Biochemist: The target is methylated-DNA--protein-cysteine methyltransferase, a DNA repair protein, and the binder is an 89-residue minibinder.

Target sequence: MLYKSKYASPLGNLLILADNSSVLGLWFEDQKYYGASYSLEEAVYQENRVIKKVKEWLSDYFDGRKPAKEHLSLAPKVTDFRQKVLSILQTVPYGQTITYQQILDKLKENYGENVGSARAVGGAVGHNPISIIIPCHRVIGSDGSLTGYAGGIERKLKLLTLEDIR

Starting binder sequence: SEERKRRDKKEIARAHRGIMEFLIRFYGSKRPLNKEERRELKEALRHLKKVDKLLKRHPDISDEEKETAKVFKKFLKEFIEKRRRLERQ

Computed backbone of the complex, before any changes:
Amino acid sequence: MLYKSKYASPLGNLLILADNSSVLGLWFEDQKYYGASYSLEEAVYQENRVIKKVKEWLSDYFDGRKPAKEHLSLAPKVTDFRQKVLSILQTVPYGQTITYQQILDKLKENYGENVGSARAVGGAVGHNPISIIIPCHRVIGSDGSLTGYAGGIERKLKLLTLEDIR
Amino acid sequence: SEERKRRDKKEIARAHRGIMEFLIRFYGSKRPLNKEERRELKEALRHLKKVDKLLKRHPDISDEEKETAKVFKKFLKEFIEKRRRLERQ
């Protein structure tokens, strides 16, 4: 059974998707790739235990606190390659950034030189199904580019400035 | 020429990086401009003027680079307005 619920954030409305145990999605309602491959109409509008925890996490996050995600089980439905990218993203601390090239370099160190390309890394980052909690907004271009964020450049910059990157 | 365009795109990227670093460091700050912030703001504005000039030189530069410049200009203007209000206290 899939559950969904809305959350009003300072940066726009979010949709939360969960099963009984894990977060499956978190999207800004007007972002690219909204809903990923899920049939969202089949999910029930209902807060379960998982969604309540996500809403608490989001409240803490937008209040400027650094909520720990160890209490959230994340189950993004993505390809094996994209899962590897998302796992690297989850290591980027609050208030810090990583470049697409640095992600690719880490992938090559872990899986070999033929693991992927900069374009493939960009695709994985842009298709992140769990916005904010998996911090794809913390990925920037080596040239300082803010492109590639499914929520748009302005929202990405607001998230980065919210985190008070010193 | 293609070489000039390539060189100018690198200069746009460097200028955008400078603006982004300024905004990430200072946009959320709630205190009046100090001397260092004023100096860094001047440099960020100099970067923005350079980007505007280079984008005009190359109207076929990607929509993404143009949108980035618009967003950075918006955020710098908001920053200046916020700081002017704080300084009037």

What is the site like?

Structural biologist: It spans target loops, including Ile140 to Thr147, and a helical stretch from Ile153 to Thr161. The binder faces it with its first and third helices. All structures and binding effects here are model predictions, not experimental findings.

Biochemist: The first trial puts alanine in place of Met20 and arginine in place of Phe72. Met20 rests on the target's Gly144 and Leu146, and Phe72 on Leu146 and Leu157. What happens?

Structural biologist: The design ranks far worse, with no reliable bound arrangement. Shrinking one nonpolar side chain and charging another probably leaves the target's leucines poorly covered. Both edits are dropped.

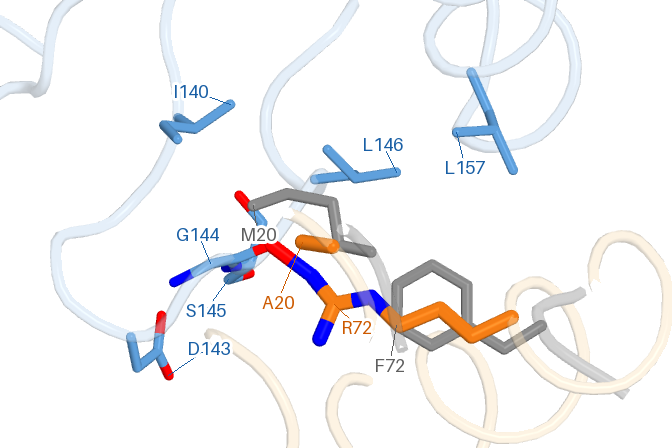
Arginine in place of Phe72 and alanine in place of Met20 near target Leu146 and Leu157, with old side chains gray, new ones orange and target residues blue. Only one of the repeated predictions is pictured each time, with dashes for its possible hydrogen bonds; the description keeps to bonds found in a majority of the models.

Biochemist: What about leucine in place of Met20, with lysine in place of Ile24, which lies against target Leu160 and Ile165?

Structural biologist: The modelled interaction gets stronger, making this the best design so far. Leu20 brushes target Ile140, Leu157 and Leu160, while Lys24 grazes several residues, including Gly95 and Leu160. Leucine may suit the nonpolar patch and lysine its polar edge, but such light contacts explain little.

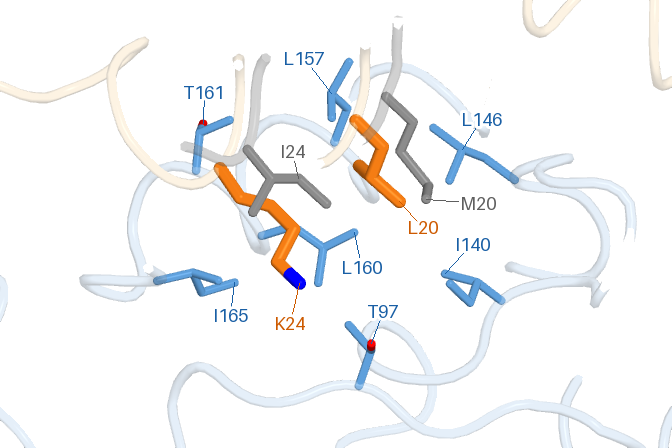
Lysine in place of Ile24 and leucine in place of Met20, with target Ile140, Leu157 and Leu160.

Biochemist: Now take asparagine in place of His16, which touches target Gly144, and glutamine in place of Arg83, which has no lasting target contact.

Structural biologist: The predicted effect is positive, and both edits join the best design so far. Asn16 still touches Gly144, and its amide hydrogen-bonds to the target backbone at Asp143. Gln83 stays off the interface. The new bond is a plausible cause, though neither edit is tried alone.

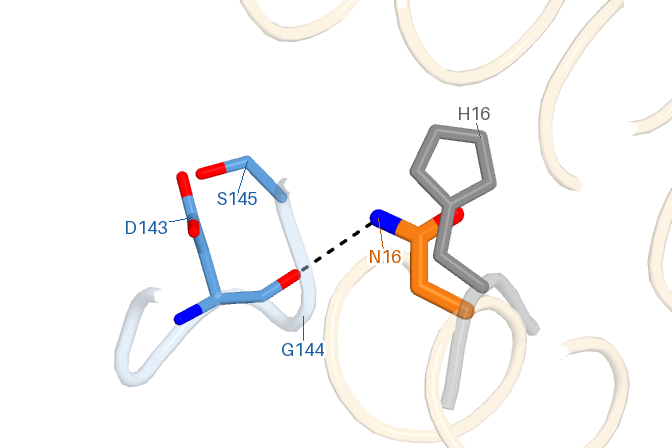
Asparagine in place of His16, beside target Asp143 and Gly144.

Biochemist: In that design, Leu20 sits against target Ile140 and Leu146. How does valine in place of Leu20 fare, with tyrosine in place of Phe72, over the target's leucines?

Structural biologist: It is predicted to bind much more weakly. Tyr72 keeps those leucine contacts and hydrogen-bonds to the target's Gly144 backbone, but Val20 only skims the surface, and the binder's Asn16 and Lys24 lose their bonds to the target backbone. The first helix may sit less well.

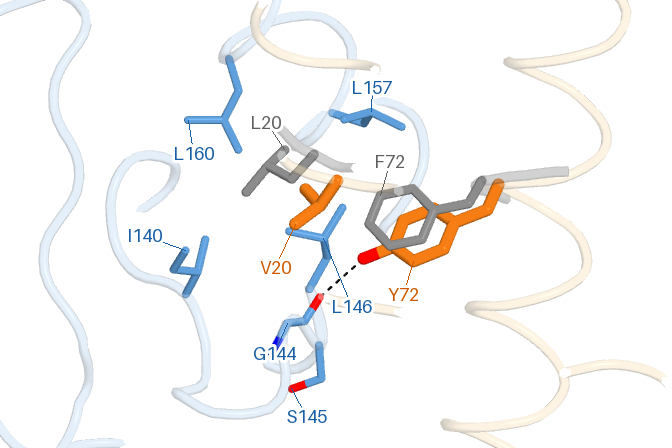
Tyrosine in place of Phe72 and valine in place of Leu20, near target Gly144, Leu146 and Leu157.

Biochemist: Binder Lys24 hydrogen-bonds to the target's Gly95 backbone and leans on Leu160, while Val71 covers target Ile153 and Glu154. Suppose we have histidine in place of Lys24 and asparagine in place of Val71.

Structural biologist: That ranks far worse, and no dependable complex emerges. Histidine may lack lysine's reach, and polar asparagine is probably a poor partner for Ile153.

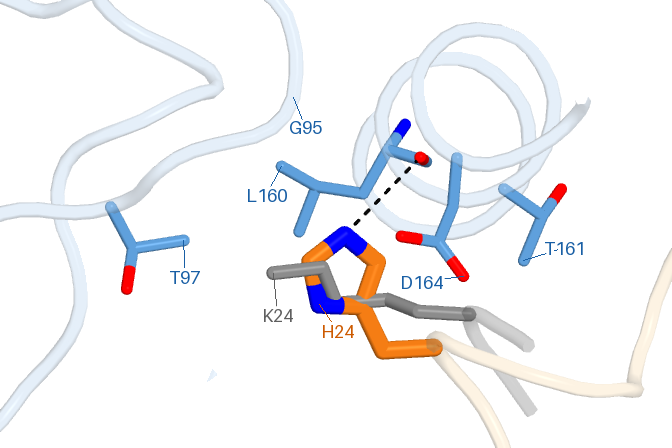
Histidine in place of Lys24, near target Gly95 and Leu160.

Biochemist: And tyrosine in place of Leu23, which grazes target Leu157 and Thr161, with isoleucine in place of Lys24, the partner of Gly95?

Structural biologist: The predicted effect is strongly negative, with the binder's placement uncertain. Isoleucine cannot make lysine's hydrogen bond, but the starting design has it too, so crowding by tyrosine is also a suspect.

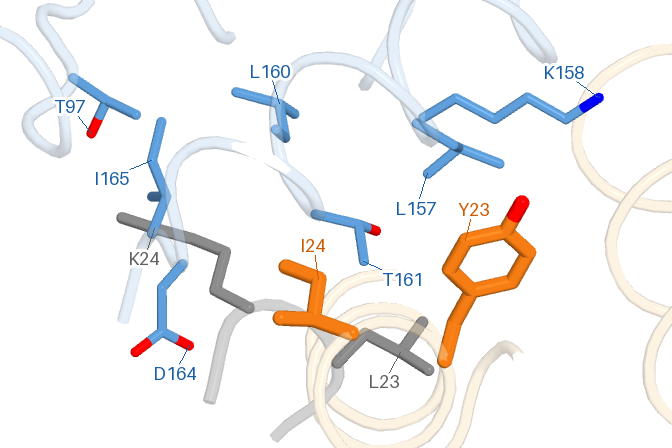
Isoleucine in place of Lys24 and tyrosine in place of Leu23, near target Leu157, Leu160 and Thr161.

Biochemist: Binder Arg17 hydrogen-bonds to the target's Ser142 backbone. What comes of isoleucine in place of Arg17, plus leucine in place of Val71, over Ile153 and Glu154?

Structural biologist: The ranking is essentially unchanged, and the edits are not kept. Leu71 additionally reaches target Leu157, but Ile17 loses the bond, and binder Glu67 and Lys74 stop packing against the target helix. Gains and losses may cancel.

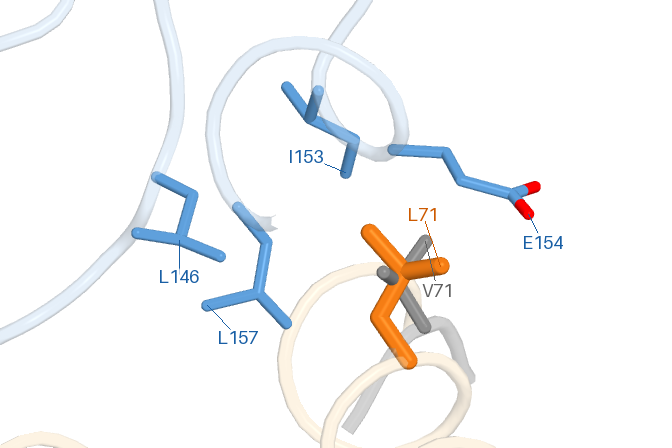
Leucine in place of Val71, with target Ile153, Glu154 and Leu157.

Biochemist: Another trial has proline in place of Ala13, aspartate in place of Glu65 and aspartate in place of Phe75. Ala13 and Glu65 touch target Asp143, and Phe75 spans Glu154, Leu157 and Lys158.

Structural biologist: The modelled interaction gets much weaker, without a trustworthy bound structure. Proline could disturb the first helix, and Asp75 would bring negative charge to nonpolar Leu157 and acidic Glu154.

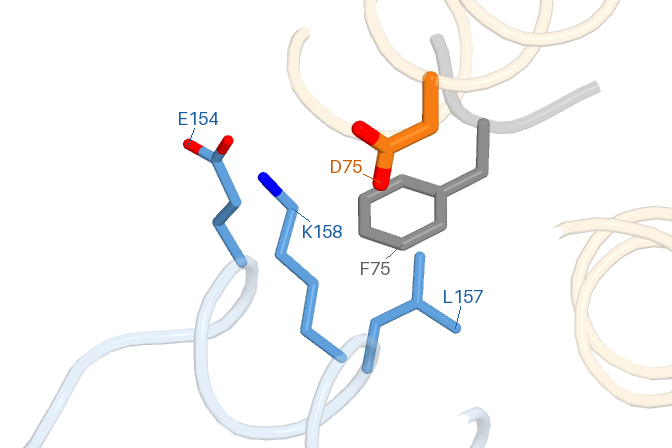
Aspartate in place of Phe75, facing target Glu154, Leu157 and Lys158.

Biochemist: What if histidine in place of Lys24, at target Gly95 and Leu160, comes with leucine in place of Phe72, at Leu146 and Leu157?

Structural biologist: This ranks far below the best design so far. Both new residues make only glancing contact with those partners, and binder Asn16 loses its hold on the target loop. Each replacement may be too short for its job.

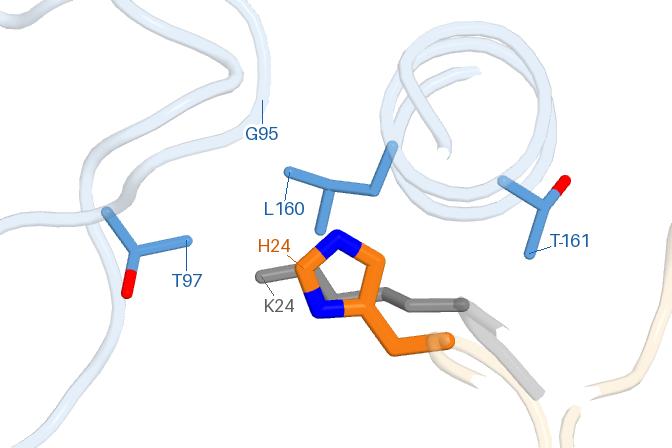
Histidine in place of Lys24, with target Gly95, Thr97 and Leu160.

Biochemist: Consider lysine in place of Arg17, which bonds to target Ser142, and valine in place of Phe75, which spans Glu154, Leu157 and Lys158.

Structural biologist: Weaker binding is predicted. Lys17 finds no stable partner, and Val75 reaches only Leu157. A new salt bridge from binder Glu78 to target Lys158 apparently does not make up for the losses.

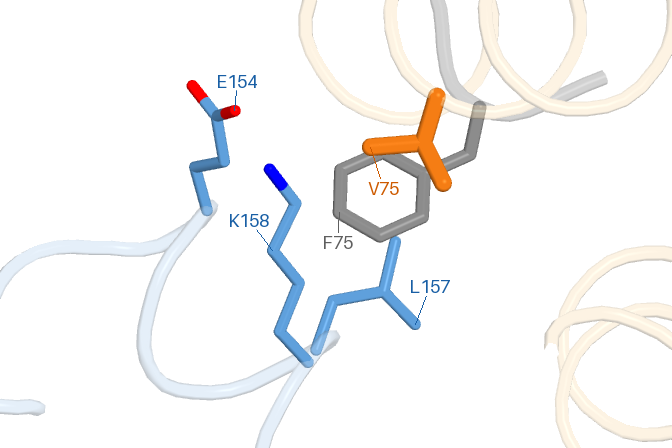
Valine in place of Phe75, beside target Leu157.

Biochemist: Binder Asn16 and Thr68 hydrogen-bond to the target backbone at Asp143 and Leu146 respectively, and Tyr27 touches target Thr161. What about leucine in place of Asn16, serine in place of Tyr27 and leucine in place of Thr68?

Structural biologist: The design ranks much worse and has no convincing position on the target. Leucine side chains cannot hydrogen-bond, so the loop's backbone probably loses polar partners, while serine offers Thr161 less surface.

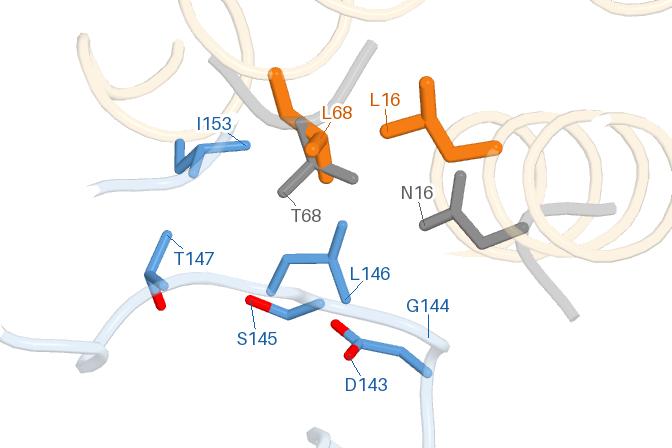
Leucine in place of both Thr68 and Asn16, along the target loop from Asp143 to Thr147.

Biochemist: How about methionine in place of Ala13, against target Asp143, with leucine in place of Phe75, on the target helix?

Structural biologist: The predicted effect is large and negative. Met13 still touches Asp143, but Leu75 misses Lys158, and binder Asn16 and Leu20 lose loop contacts. The longer residue at 13 may displace its neighbours.

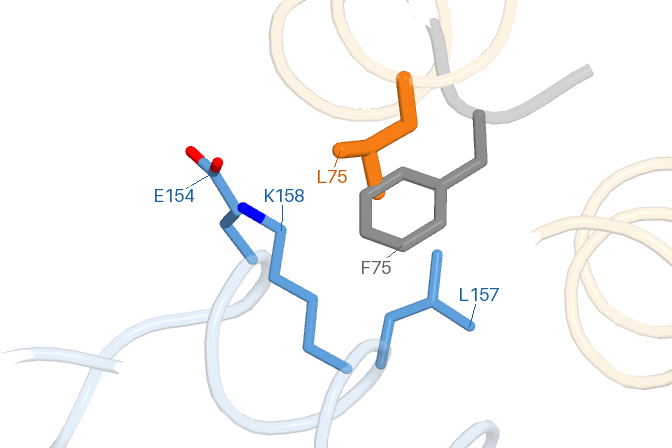
Leucine in place of Phe75, near target Glu154, Leu157 and Lys158.

Biochemist: Then there is tyrosine in place of Ala13, again at target Asp143, and serine in place of Tyr27, at Thr161.

Structural biologist: It ranks worse. Tyr13 spreads over target Ser142 to Gly144 and makes a backbone hydrogen bond with Asp143, but Ser27 hardly reaches Thr161. Binder Arg17 switches from Ser142 to Thr97, and Leu20 leaves Ile140 for Leu160, suggesting a less favorable seating.

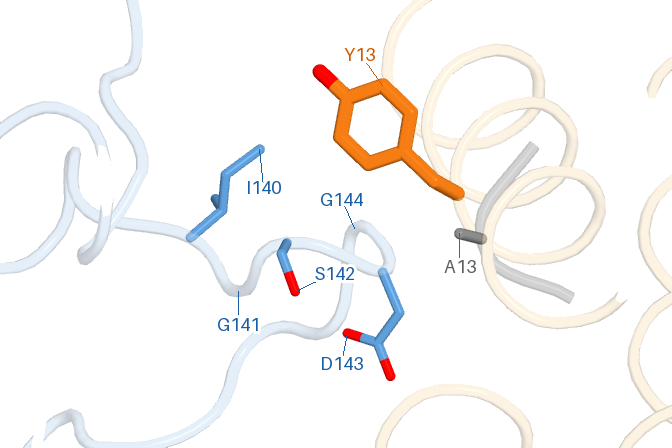
Tyrosine in place of Ala13, over target Ser142, Asp143 and Gly144.

Biochemist: And isoleucine in place of Ala13, beside target Asp143, with methionine in place of Phe75, over Glu154, Leu157 and Lys158?

Structural biologist: Predicted binding is far weaker. Ile13 keeps its contact, but Met75 misses Glu154. Asn16 and Leu20 lose the same loop contacts as with methionine at 13, which might reflect crowding, though Phe75 changes in both trials.

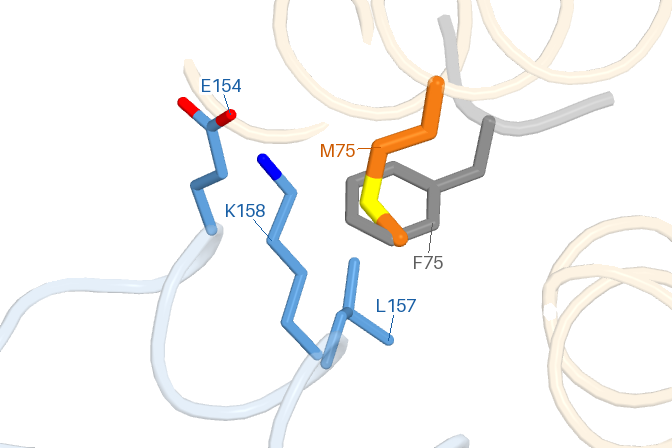
Methionine in place of Phe75, with target Leu157 and Lys158.

Biochemist: Take asparagine in place of Arg17, the partner of target Ser142, and tyrosine in place of Phe75, on that same helical patch.

Structural biologist: The modelled interaction becomes much weaker. Tyr75 keeps all of phenylalanine's partners, while Asn17 only brushes target Ile140 and Gly144. The isoleucine trial loses the Ser142 bond with little net effect, so the contacts do not explain this drop.

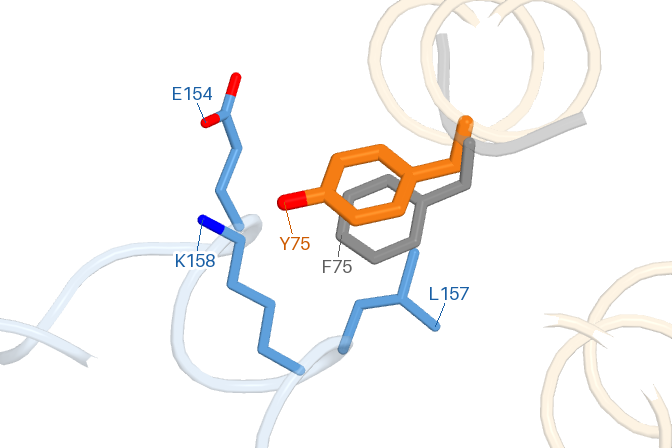
Tyrosine in place of Phe75, against target Glu154, Leu157 and Lys158.

Biochemist: What follows from histidine in place of Glu64, which touches target Thr147, and tryptophan in place of Phe75, across Glu154, Leu157 and Lys158?

Structural biologist: A far worse ranking. His64 still meets Thr147, but Trp75 loses Glu154, and binder Arg17 and Tyr27 let go of Ser142 and Thr161. The larger ring may fit awkwardly.

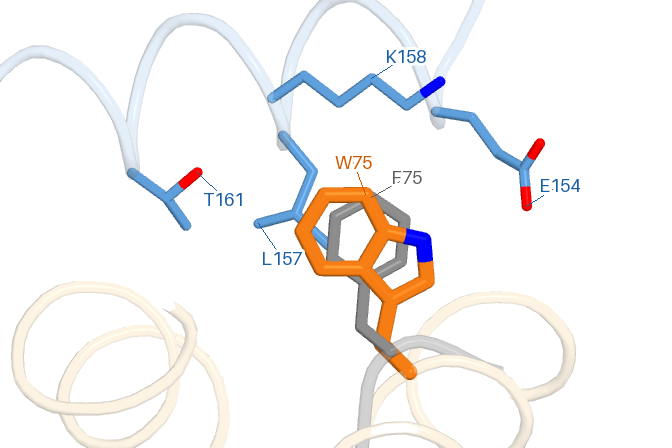
Tryptophan in place of Phe75, near target Leu157, Lys158 and Thr161.

Biochemist: Binder Arg25 lies near the similarly charged target Arg166, and Thr68 rests on target Ser145 while bonding to the Leu146 backbone. What about histidine in place of Arg25 and aspartate in place of Thr68?

Structural biologist: The predicted effect is negative. His25 hydrogen-bonds to target Asp164 and Arg166, and Asp68 to Ser145 and the Leu146 backbone, yet Asn16 and Lys24 lose their bonds. The new bonds may not repay those losses or the cost of partly burying aspartate.

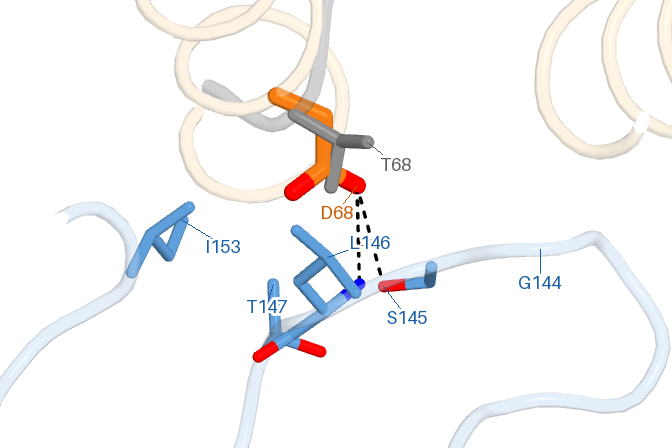
Aspartate in place of Thr68, beside target Ser145 and Leu146.

Biochemist: Now consider arginine in place of Lys50, aspartate in place of Glu64 and leucine in place of Glu65. Lys50 has no persistent target contact, Glu64 touches target Thr147, and Glu65 sits against Asp143, acid beside acid.

Structural biologist: This is predicted to bind more tightly, and all three edits are kept. Asp64 hydrogen-bonds to Thr147, Leu65 lies against Asp143 and Ser145, and Arg50 stays off the interface. The new bond and relief of repulsion are likely contributors, but cannot be separated.

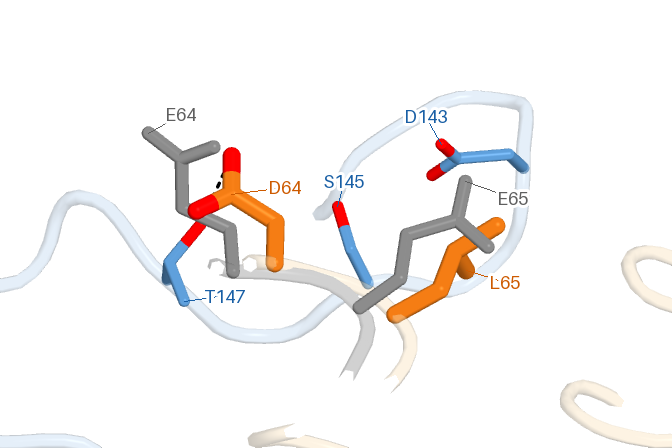
Leucine in place of Glu65 and aspartate in place of Glu64, with target Asp143, Ser145 and Thr147.

Biochemist: Which design is best overall?

Structural biologist: That one, which ranks far better than the start and has a confidently predicted interface. It carries Asn16, Leu20, Lys24, Arg50, Asp64, Leu65 and Gln83.

Final binder sequence: SEERKRRDKKEIARANRGILEFLKRFYGSKRPLNKEERRELKEALRHLKRVDKLLKRHPDISDDLKETAKVFKKFLKEFIEKQRRLERQ

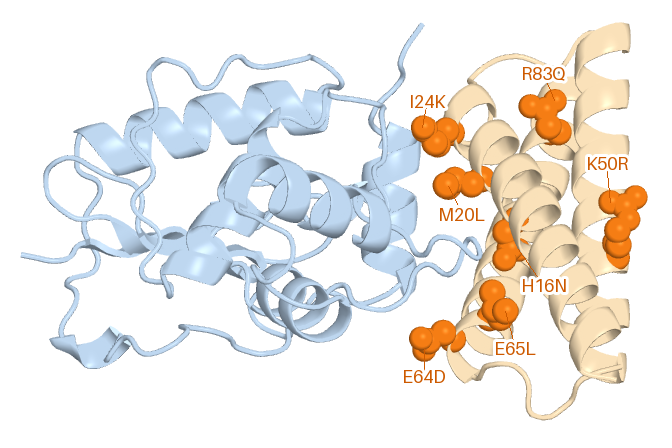
The whole final complex, with the target pale blue, the binder pale orange and side chains that differ from the start as orange spheres.

Biochemist: So what does this target want from a binder?

Structural biologist: The predictions favor a nonpolar core: binder Val71 on target Ile153, Phe72 on Leu146 and Leu157, and Phe75 across Glu154, Leu157 and Lys158. Binder Lys74 adds a salt bridge to Glu154, and Tyr27 covers Thr161. Leucine is favored at 20, though it has no steady contact in the final complex.

For the target's loops, they favor well-placed polar groups: binder Asn16, Lys24 and Thr68 bonding to the backbone at Asp143, Gly95 and Leu146 respectively, and Asp64 bonding to Thr147. Next to target Asp143, they favor a small residue at 13 and an uncharged one at 65.

They argue against replacing either phenylalanine, putting charge into the core, or gaining new hydrogen bonds at the expense of existing ones. Since every trial combines edits, these preferences for individual positions remain inferences.